The target is the transposase InsH N-terminal domain-containing protein from Pseudomonadota.

Target sequence: MLSLFADQERKAKLDSLGDPLTLLNKHVDFAALAVEIDRWAPRPSRAKGGRSPYPTELMTRLLILQHLFNLSDEQMEYQLLDRMSFQRFAGLKHAGRVPDRNTICVFRERLLQANVEHQIFAEVHRQLQ

Starting antibody Fv, with heavy (HC) and light (LC) chains each numbered sequentially: VH: QVQLQESGPGLVKPSETLSLTCTVSGFWWFLVNLHWVRQAPGKGLEWLGVINFLTMSDYNTPFTSRLTISVDTSKNQFSLKLSSVTAADTAVYYCARYFHGGSDHWGQGTLVTVSS VL: EIVLTQSPDFQSVTPKEKVTITCRASQSILGDLHWYQQKPDQSPKLLIKHASTLQSGIPSRFSGSGSGTDFTLTINSLEAEDAATYYCQQKRFLRATFGQGTKLEIK

Computed backbone of the complex, before any changes:
């Protein structure tokens, strides 16, 4: 039997977190940002499996969540598995698989190697004005 | 160069409101959370609260009724107001930024004494 | 609320020795634990983030380990300048907690 009390507390906490996610969705064009990120930090494409299995827009949304709440890669993985609000913000389906900590790390390393992480957050900040 | 600096009165009378400002520079404020931490003489570090770039805040439980943290992003200033102070609120008050794990930059701290 | 308990509260140490400080969390915090050094009349200084990642500019004699509830800060070959108070901190989402501190003094 599922605990109805535990579900209510989780839902209330998720609704509290939903206000910042709603603001981000309303004001930030993550699809356009993902196009720019792929231009700024091209994927290594030489048939070495250098392509992320997840879309750049999805991974960008996770990066923003991670910074908003200052989560480690391990915490980000845990919270993605645990929180419906994060899954909805990222566009993940209920039964779909979620990126793990290694996938998140690889994406961030790609951005760091291209030295573009601050440009991403500066653009998010500009759009939130 | 990342800098944080606390400012405000060093002496506050009991029952009044302690008010401090943290002026920040040299970093992208929207990438960090700003924390207030205090340390009573001879005691350990006590976390007071946090505010982020979406103005979401949270406070340590004993302070929820007395503490307000706010931000003025146009001035790069963060503020702390602690109401109804007593001698127990005498401490060095720090502001610190939290960035990618841990508070990597701290202000120099400012001593606030609560005394009549 | 997550409570962090450090051990020991105080330790008198000899230079060149290995020093170990522990921090125990009241519930799992995964790897979200950070270590700070504070010398008298100075602001705290971040040493280690995420349990084991050494902060830039910190000497390699400092190391951290642990996950879940049990964490350790190790100073290999203590230097005289390492006399200080050490704090662990966790932060999950917006809230943070400090341990009570461990004071190291030189014999």
């Amino acid at each position: 039997m599922l605990s109805l009390f535990a579900d209510q507390e989780r839902k209330a906490k998720l609704d509290s977190l939903g206000d910042p996610l709603t603001l981000l969705n309303k004001h930030v064009d993550f699809a356009a940002l993902a196009v720019e990120i792929d231009r700024w930090a091209p994927r290594p494409s030489r048939a070495k499996g250098g392509r992320s299995p997840y879309p750049t827009e999805l991974m960008t949304r996770l990066l923003i969540l991670q910074h908003l709440f200052n989560l480690s890669d391990e915490q980000m993985e845990y919270q993605l598995l645990d929180r419906m609000s994060f899954q909805r913000f990222a566009g993940l389906k209920h039964a779909g698989r979620v990126p793990d900590r290694n996938t998140i790390c690889v994406f961030r390393e790609r951005l760091l190697q291209a030295n573009v992480e601050h440009q991403i957050f500066a653009e998010v900040h500009r759009q939130l004005q | 160069q990342v800098q944080l600096q606390e400012s405000g009165p060093g002496l506050v009378k009991p029952s009044e409101t302690l008010s401090l400002t943290c002026t920040v520079s040299g970093f992208w404020w929207f990438l960090v959370n700003l924390h207030w931490v205090r340390q009573a003489p001879g005691k350990g570090l006590e976390w007071l609260g946090v505010i982020n770039f979406l103005t979401m805040s949270d406070y340590n439980t004993p302070f929820t009724s007395r503490l307000t943290i706010s931000v003025d992003t146009s001035k790069n200033q963060f503020s702390l107001k602690l109401s109804s102070v007593t001698a127990a609120d005498t401490a060095v008050y720090y502001c610190a930024r939290y960035f990618h794990g841990g508070s990597d930059h701290w202000g120099q701290g400012t001593l606030v004494t609560v005394s009549s | 609320e997550i409570v962090l308990t450090q051990s020991p509260d105080f330790q008198s140490v000899t230079p060149k020795e290995k020093v170990t400080i522990t921090c125990r969390a009241s519930q799992s915090i995964l790897g979200d634990l950070h270590w700070y050094q504070q010398k008298p009349d100075q602001s705290p200084k971040l040493l280690i983030k995420h349990a084991s990642t050494l902060q830039s500019g910190i000497p390699s004699r400092f190391s951290g380990s642990g996950s879940g509830t049990d964490f350790t800060l190790t100073i290999n070959s203590l230097e005289a300048e390492d006399a200080a108070t050490y704090y662990c901190q966790q932060k999950r989402f917006l809230r943070a907690t400090f341990g009570q501190g461990t004071k190291l003094e030189i014999k």

All structures and binding outcomes here are computed predictions, and none comes from an experiment.

The first design swaps HC asparagine 52 to glutamine, HC phenylalanine 53 to leucine and LC phenylalanine 93 to arginine. In the starting antibody, the initial reference, HC Asn52 grazes target Leu68, HC Phe53 rests on it, and LC Phe93 lies against target Phe69, Leu71, Gln79 and Arg83. The design ranks lower and is set aside. It has no reliable placement, so the cause is uncertain, though arginine seems ill suited to a partly nonpolar site beside target Arg83.

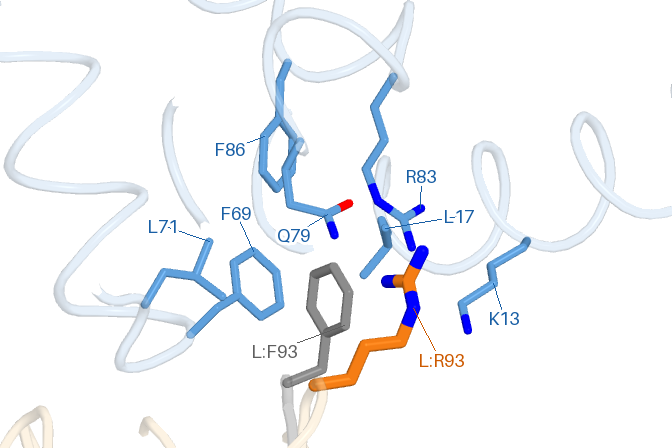
LC phenylalanine 93 (gray) to arginine (orange), overlaid on the reference pose, with target residues including Phe69, Leu71 and Arg83 in blue. Dashes in these pictures mark polar contacts in a single prediction; the discussion ignores those that don't recur across predictions.

The next design swaps HC tryptophan 29 to aspartate and LC lysine 91 to asparagine. The tryptophan leans on target His125, and the lysine skims target Asn70. Together the swaps are predicted to strengthen binding greatly, and this becomes the reference. HC Asp29 only brushes target Glu117 and His118, and LC Asn91 remains marginal. Elsewhere, HC Asp58 gains a salt bridge to target Lys13, while HC Asn52 and the HC Gly101 backbone gain hydrogen bonds to the target's Leu68 backbone and Asn70, respectively. The benefit may therefore be indirect, and neither swap can be credited alone.

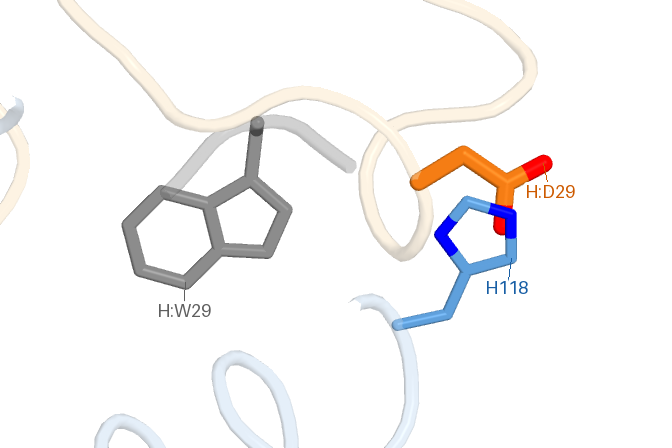
HC tryptophan 29 to aspartate near target His118, with the earlier binder overlaid on the new pose.

Swapping HC aspartate 58 to leucine changes the salt-bridge partner of target Lys13. This is computed to be strongly unfavorable, and the reference stays. No dependable pose emerges, but leucine cannot pair with lysine's charge, which suggests that the bridge matters.

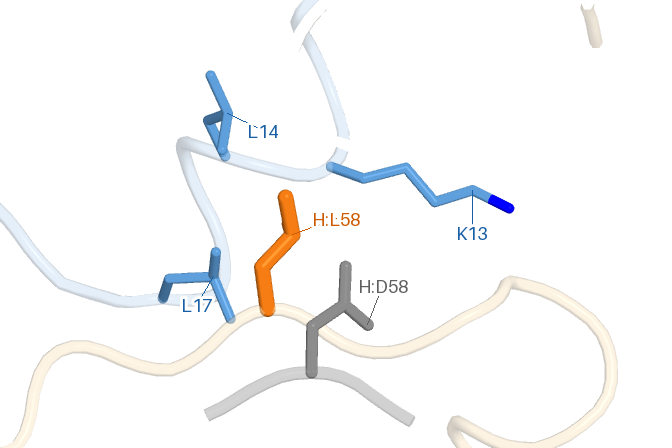
HC aspartate 58 to leucine, with target Lys13, Leu14 and Leu17.

Another design pairs HC methionine 56 to tyrosine with LC leucine 94 to isoleucine. The methionine contacts target Leu17, Pro20, Leu68 and Phe69, and the leucine also meets Phe69. The pair ranks far below the reference. Its binding geometry is unresolved; a rigid ring may fit less well than flexible methionine, or isoleucine's branching may disturb the LC loop.

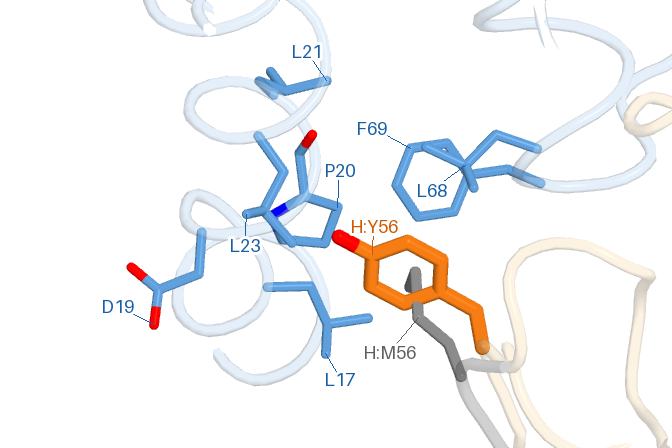
HC methionine 56 to tyrosine, overlaid on the reference pose near target Leu17, Pro20, Leu68 and Phe69.

HC phenylalanine 53 to tryptophan comes with LC phenylalanine 93 to serine. In the reference, the HC ring touches target His67, Leu68 and Leu128, and the LC ring touches target Arg10, Leu14, Phe69, Leu71 and Gln79. Binding is predicted to weaken sharply. The complex cannot be modelled with confidence, leaving both HC crowding and lost LC packing as possible causes.

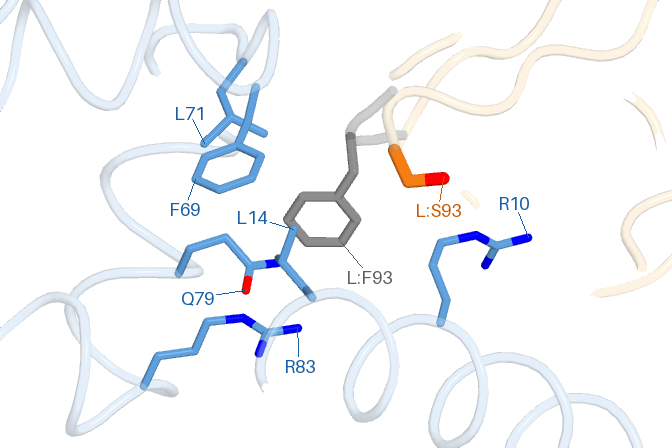
LC phenylalanine 93 to serine, overlaid on the reference pose near target Phe69, Leu71 and Gln79.

The following design swaps HC leucine 54 to valine, HC methionine 56 to phenylalanine and HC phenylalanine 99 to glutamate. HC Leu54 nestles among target Pro20, Leu24, Leu68 and Leu128, HC Met56 covers the adjoining nonpolar patch, and HC Phe99 meets target His67. It ranks far lower than the reference. The valine hardly reaches its neighbors, HC Phe56 lies on target Lys13 and Pro20, and HC Glu99 hydrogen-bonds through its backbone to target Asn70. Thinner nonpolar coverage around target His67 and Leu68 is a plausible shared cost.

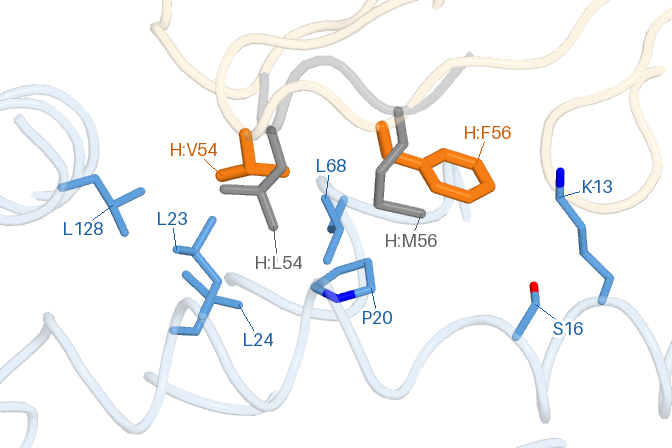
HC leucine 54 to valine and HC methionine 56 to phenylalanine, with target Lys13, Pro20, Leu68 and Leu128.

Next come HC glycine 101 to phenylalanine and LC glycine 31 to arginine. The HC glycine's backbone bonds to target Asn70, while the LC glycine just reaches target Glu74. The combination is computed to be highly unfavorable. The antibody adopts a different pose, with HC Phe101 against target Arg108, Leu112, Glu117 and Phe121, and LC Arg31 grazing target Gln113. The reference arrangement may lack room for one or both large side chains.

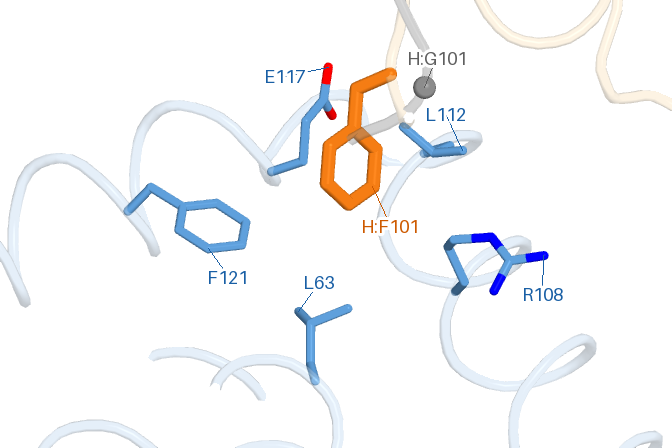
HC glycine 101 to phenylalanine near target Arg108, Leu112 and Phe121, with the reference overlaid on the new pose.

HC leucine 54 to proline is combined with HC tyrosine 98 to arginine. The leucine occupies the patch around target Pro20 and Leu68, and the tyrosine lightly touches target Asn70. Against the reference, this ranks much lower. No trustworthy pose is available, but proline could distort its loop, and arginine could bring charge into a confined space.

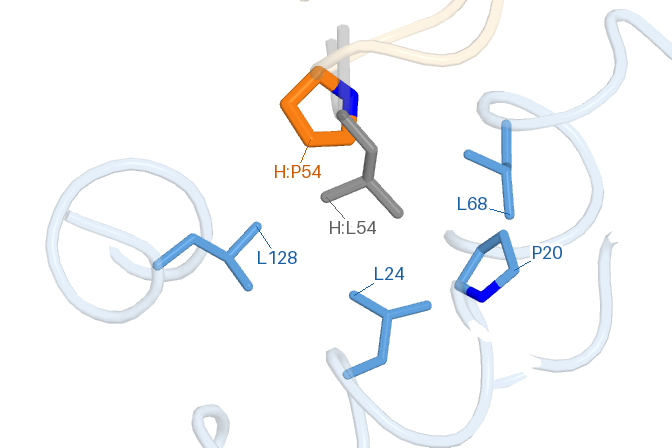
HC leucine 54 to proline, overlaid on the reference pose near target Pro20, Leu24, Leu68 and Leu128.

A single swap, LC phenylalanine 93 to tyrosine, adds a hydroxyl to the ring that meets target Arg10, Leu14, Phe69, Leu71 and Gln79. It is predicted to weaken binding greatly. Of those partners, tyrosine keeps only Leu71, and new contacts elsewhere do not compensate. The site probably cannot accommodate the hydroxyl's length or polarity without displacing the ring.

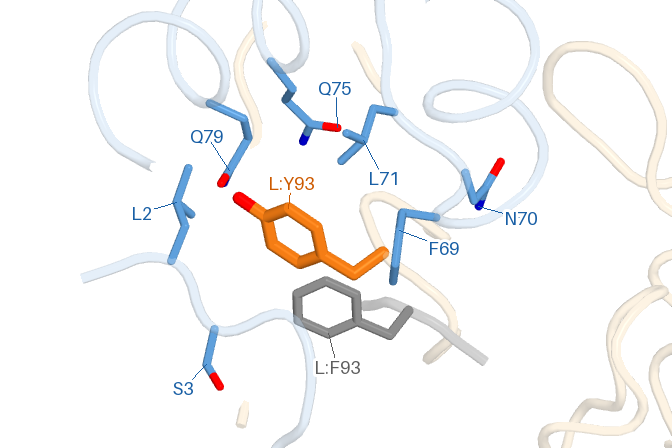
LC phenylalanine 93 to tyrosine, with target Phe69, Leu71, Gln75 and Gln79.

The neighboring swap, LC arginine 92 to phenylalanine, replaces a residue lying near target Arg10, which is also positive. The design ranks higher and becomes the reference. LC Phe92 settles against target Gln75, while HC Leu31 gains contact with target His67 and Val124, including a backbone hydrogen bond to the histidine. Relief of charge repulsion and added packing probably both help.

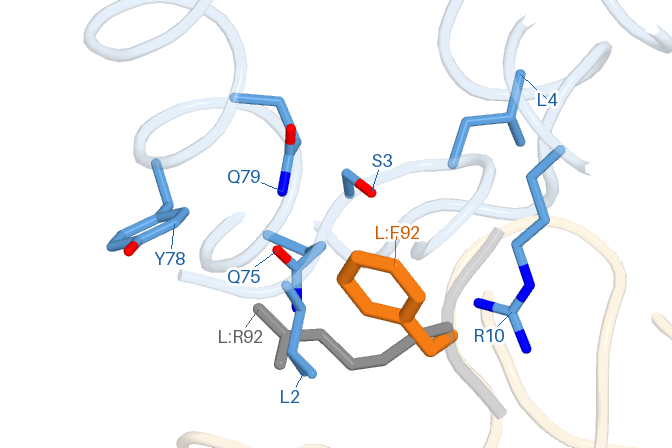
LC arginine 92 to phenylalanine, with target Arg10, Gln75, Tyr78 and Gln79.

On this reference, HC histidine 100 to tryptophan accompanies LC leucine 94 to alanine. The histidine contacts target Gln66 and Arg108 and bonds through its backbone to Asn70; the leucine rests on target Phe69. The result is computed to be very unfavorable. In a different pose, HC Trp100 lies among target residues including Leu63, His67, Leu111 and Phe121, and LC Ala94 meets target Gln75. The tryptophan's broad contact may come at the expense of the overall fit, though the alanine could share responsibility.

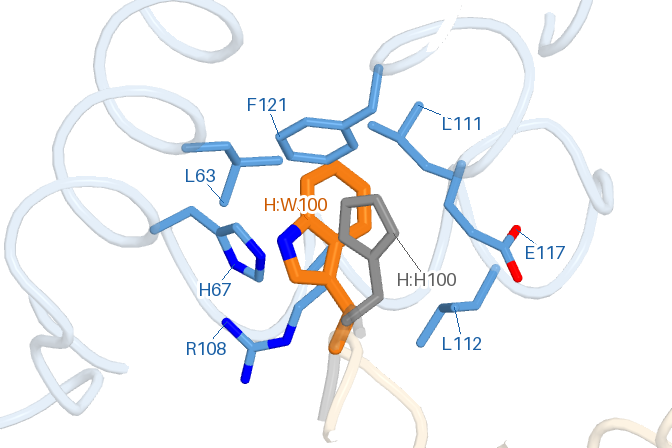
HC histidine 100 to tryptophan near target His67, Arg108 and Phe121, with the reference overlaid on the new pose.

LC leucine 94 to tryptophan, made alone, enlarges a side chain that touches target Phe69. This design ranks lower. The tryptophan keeps that contact, but the antibody shifts, losing the HC Leu31 bond to target His67 and the HC His100 contact with target Arg108. Extra bulk here seems to unsettle other parts of the interface.

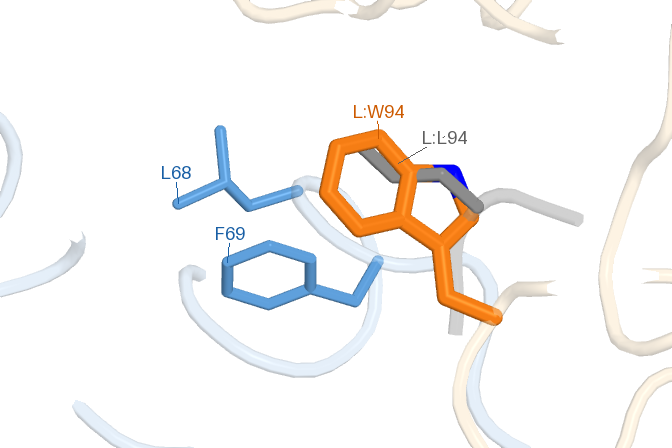
LC leucine 94 to tryptophan, with target Leu68 and Phe69.

The next design swaps HC aspartate 29 to valine, LC aspartate 32 to alanine and LC phenylalanine 93 to asparagine. HC Asp29 now has no consistent partner. LC Asp32 hydrogen-bonds to target Ser72 and Gln75 near the like-charged Glu74, and LC Phe93 contacts target Leu4, Phe69, Leu71, Gln79, Arg83 and Phe86. The swaps are predicted to weaken binding. The pose moves, LC Ala32 only skims target Gln79, and neither HC Val29 nor LC Asn93 holds a contact. The lost LC interactions are the likeliest cause.

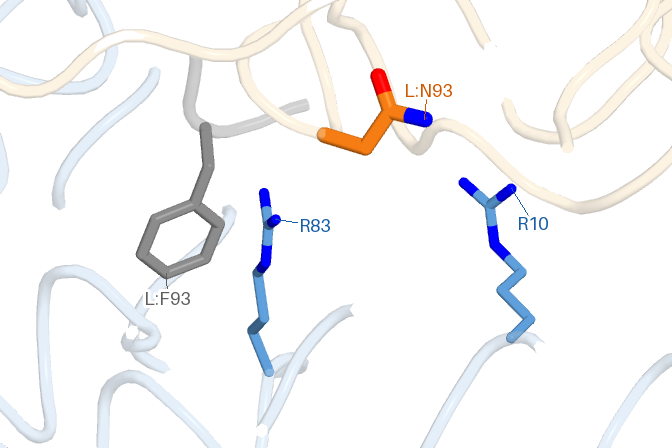
LC phenylalanine 93 to asparagine near target Arg10 and Arg83, with the reference overlaid on the new pose.

HC aspartate 29 to serine and LC serine 28 to asparagine both alter residues without a lasting target contact. The design ranks about level with the reference, which is retained. Neither new residue engages the target, and LC Leu30 loses contact with target Tyr78 at little apparent cost. Both positions seem tolerant of these small polar side chains.

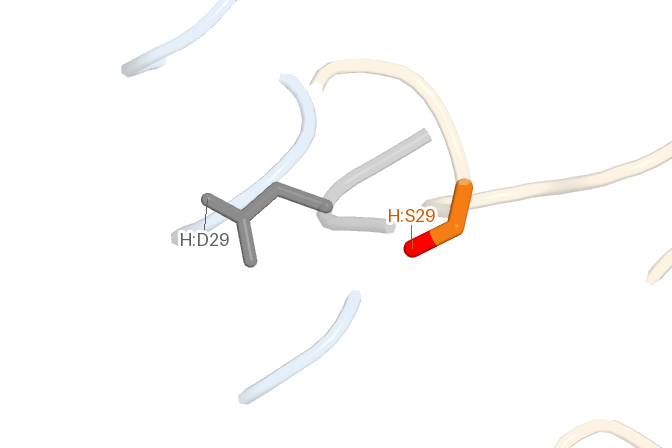
HC aspartate 29 to serine, with the reference overlaid on the new pose and no target residue near enough to draw.

Another design combines HC leucine 31 to phenylalanine, HC tyrosine 98 to threonine and LC glycine 31 to serine. HC Leu31 touches target His67, Phe121, Val124 and His125, with a backbone bond to His67. HC Tyr98 grazes target Asn70, and the LC Gly31 backbone bonds to target Glu74. The set is computed to be favorable and becomes the reference. In a shifted pose, HC Phe31 meets target Ile64, His67, Leu68, Phe121 and Val124, LC Ser31 adds a side-chain bond to target Glu74, and HC Thr98 stays peripheral. Fuller packing and new polar contacts may outweigh the hydrogen bonds lost around target His67 and Leu68, but no swap is isolated.

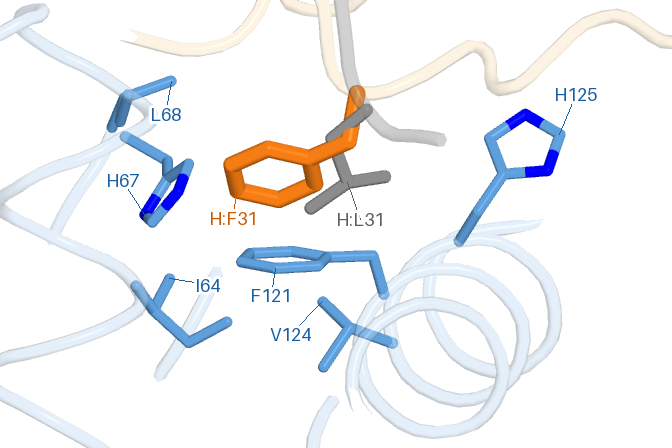
HC leucine 31 to phenylalanine, with target Ile64, His67, Leu68, Phe121 and Val124.

LC aspartate 32 to alanine is then paired with LC leucine 94 to tyrosine. The aspartate bonds to the side chain and backbone of target Ser72 and touches Gln75, while the leucine meets target Phe69. The design ranks far lower. As the pose shifts, LC Ala32 keeps only target Gln75, LC Tyr94 stays on target Phe69, and LC Phe93 leaves target Leu71. Missing hydrogen bonds and added bulk may both contribute.

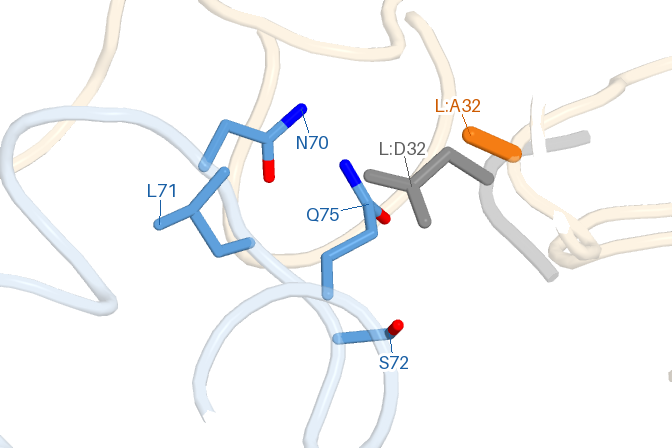
LC aspartate 32 to alanine, with target Asn70, Leu71, Ser72 and Gln75.

The best design overall ranks far higher than the start. It carries HC tryptophan 29 to aspartate, HC leucine 31 to phenylalanine, HC tyrosine 98 to threonine, LC glycine 31 to serine, LC lysine 91 to asparagine and LC arginine 92 to phenylalanine, and its interface is predicted with confidence.

Final sequence: VH: QVQLQESGPGLVKPSETLSLTCTVSGFWDFFVNLHWVRQAPGKGLEWLGVINFLTMSDYNTPFTSRLTISVDTSKNQFSLKLSSVTAADTAVYYCARTFHGGSDHWGQGTLVTVSS VL: EIVLTQSPDFQSVTPKEKVTITCRASQSILSDLHWYQQKPDQSPKLLIKHASTLQSGIPSRFSGSGSGTDFTLTINSLEAEDAATYYCQQNFFLRATFGQGTKLEIK

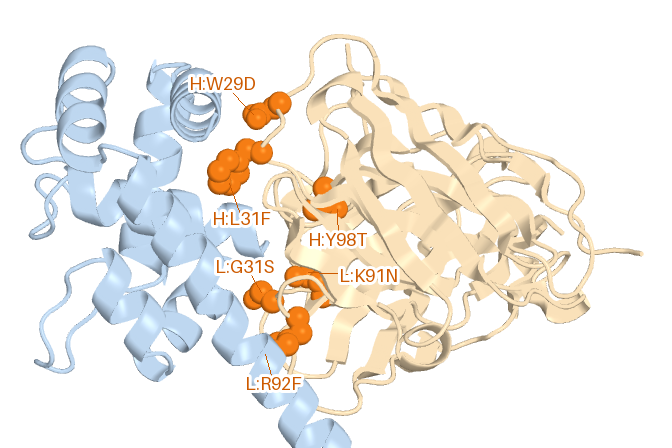
The final complex, with the target pale blue, the binder pale orange and side chains that differ from the start as orange spheres.

The predictions favor a binder that covers the target's His67 to Leu71 stretch and nearby helices with closely fitted, mostly nonpolar side chains. Single swaps give the clearest guidance: phenylalanine at LC 93 against target Phe69 and Leu71, leucine over tryptophan at LC 94, aspartate at HC 58 beside target Lys13, and phenylalanine over arginine at LC 92, where a positive charge approaches target Arg10.

Combined swaps support, less directly, phenylalanines at HC 31, 53 and 99, with HC Leu54 and HC Met56 over target Leu68. They also favor compact hydrogen-bonding residues, LC Ser31 and LC Asp32, facing target Glu74 and Ser72, while HC 29 appears to need no large side chain. The predictions disfavor designs that add polarity at LC 93, shorten HC Leu54, or enlarge HC His100 or HC Gly101, where bigger rings find new contacts only in different, lower-ranking poses.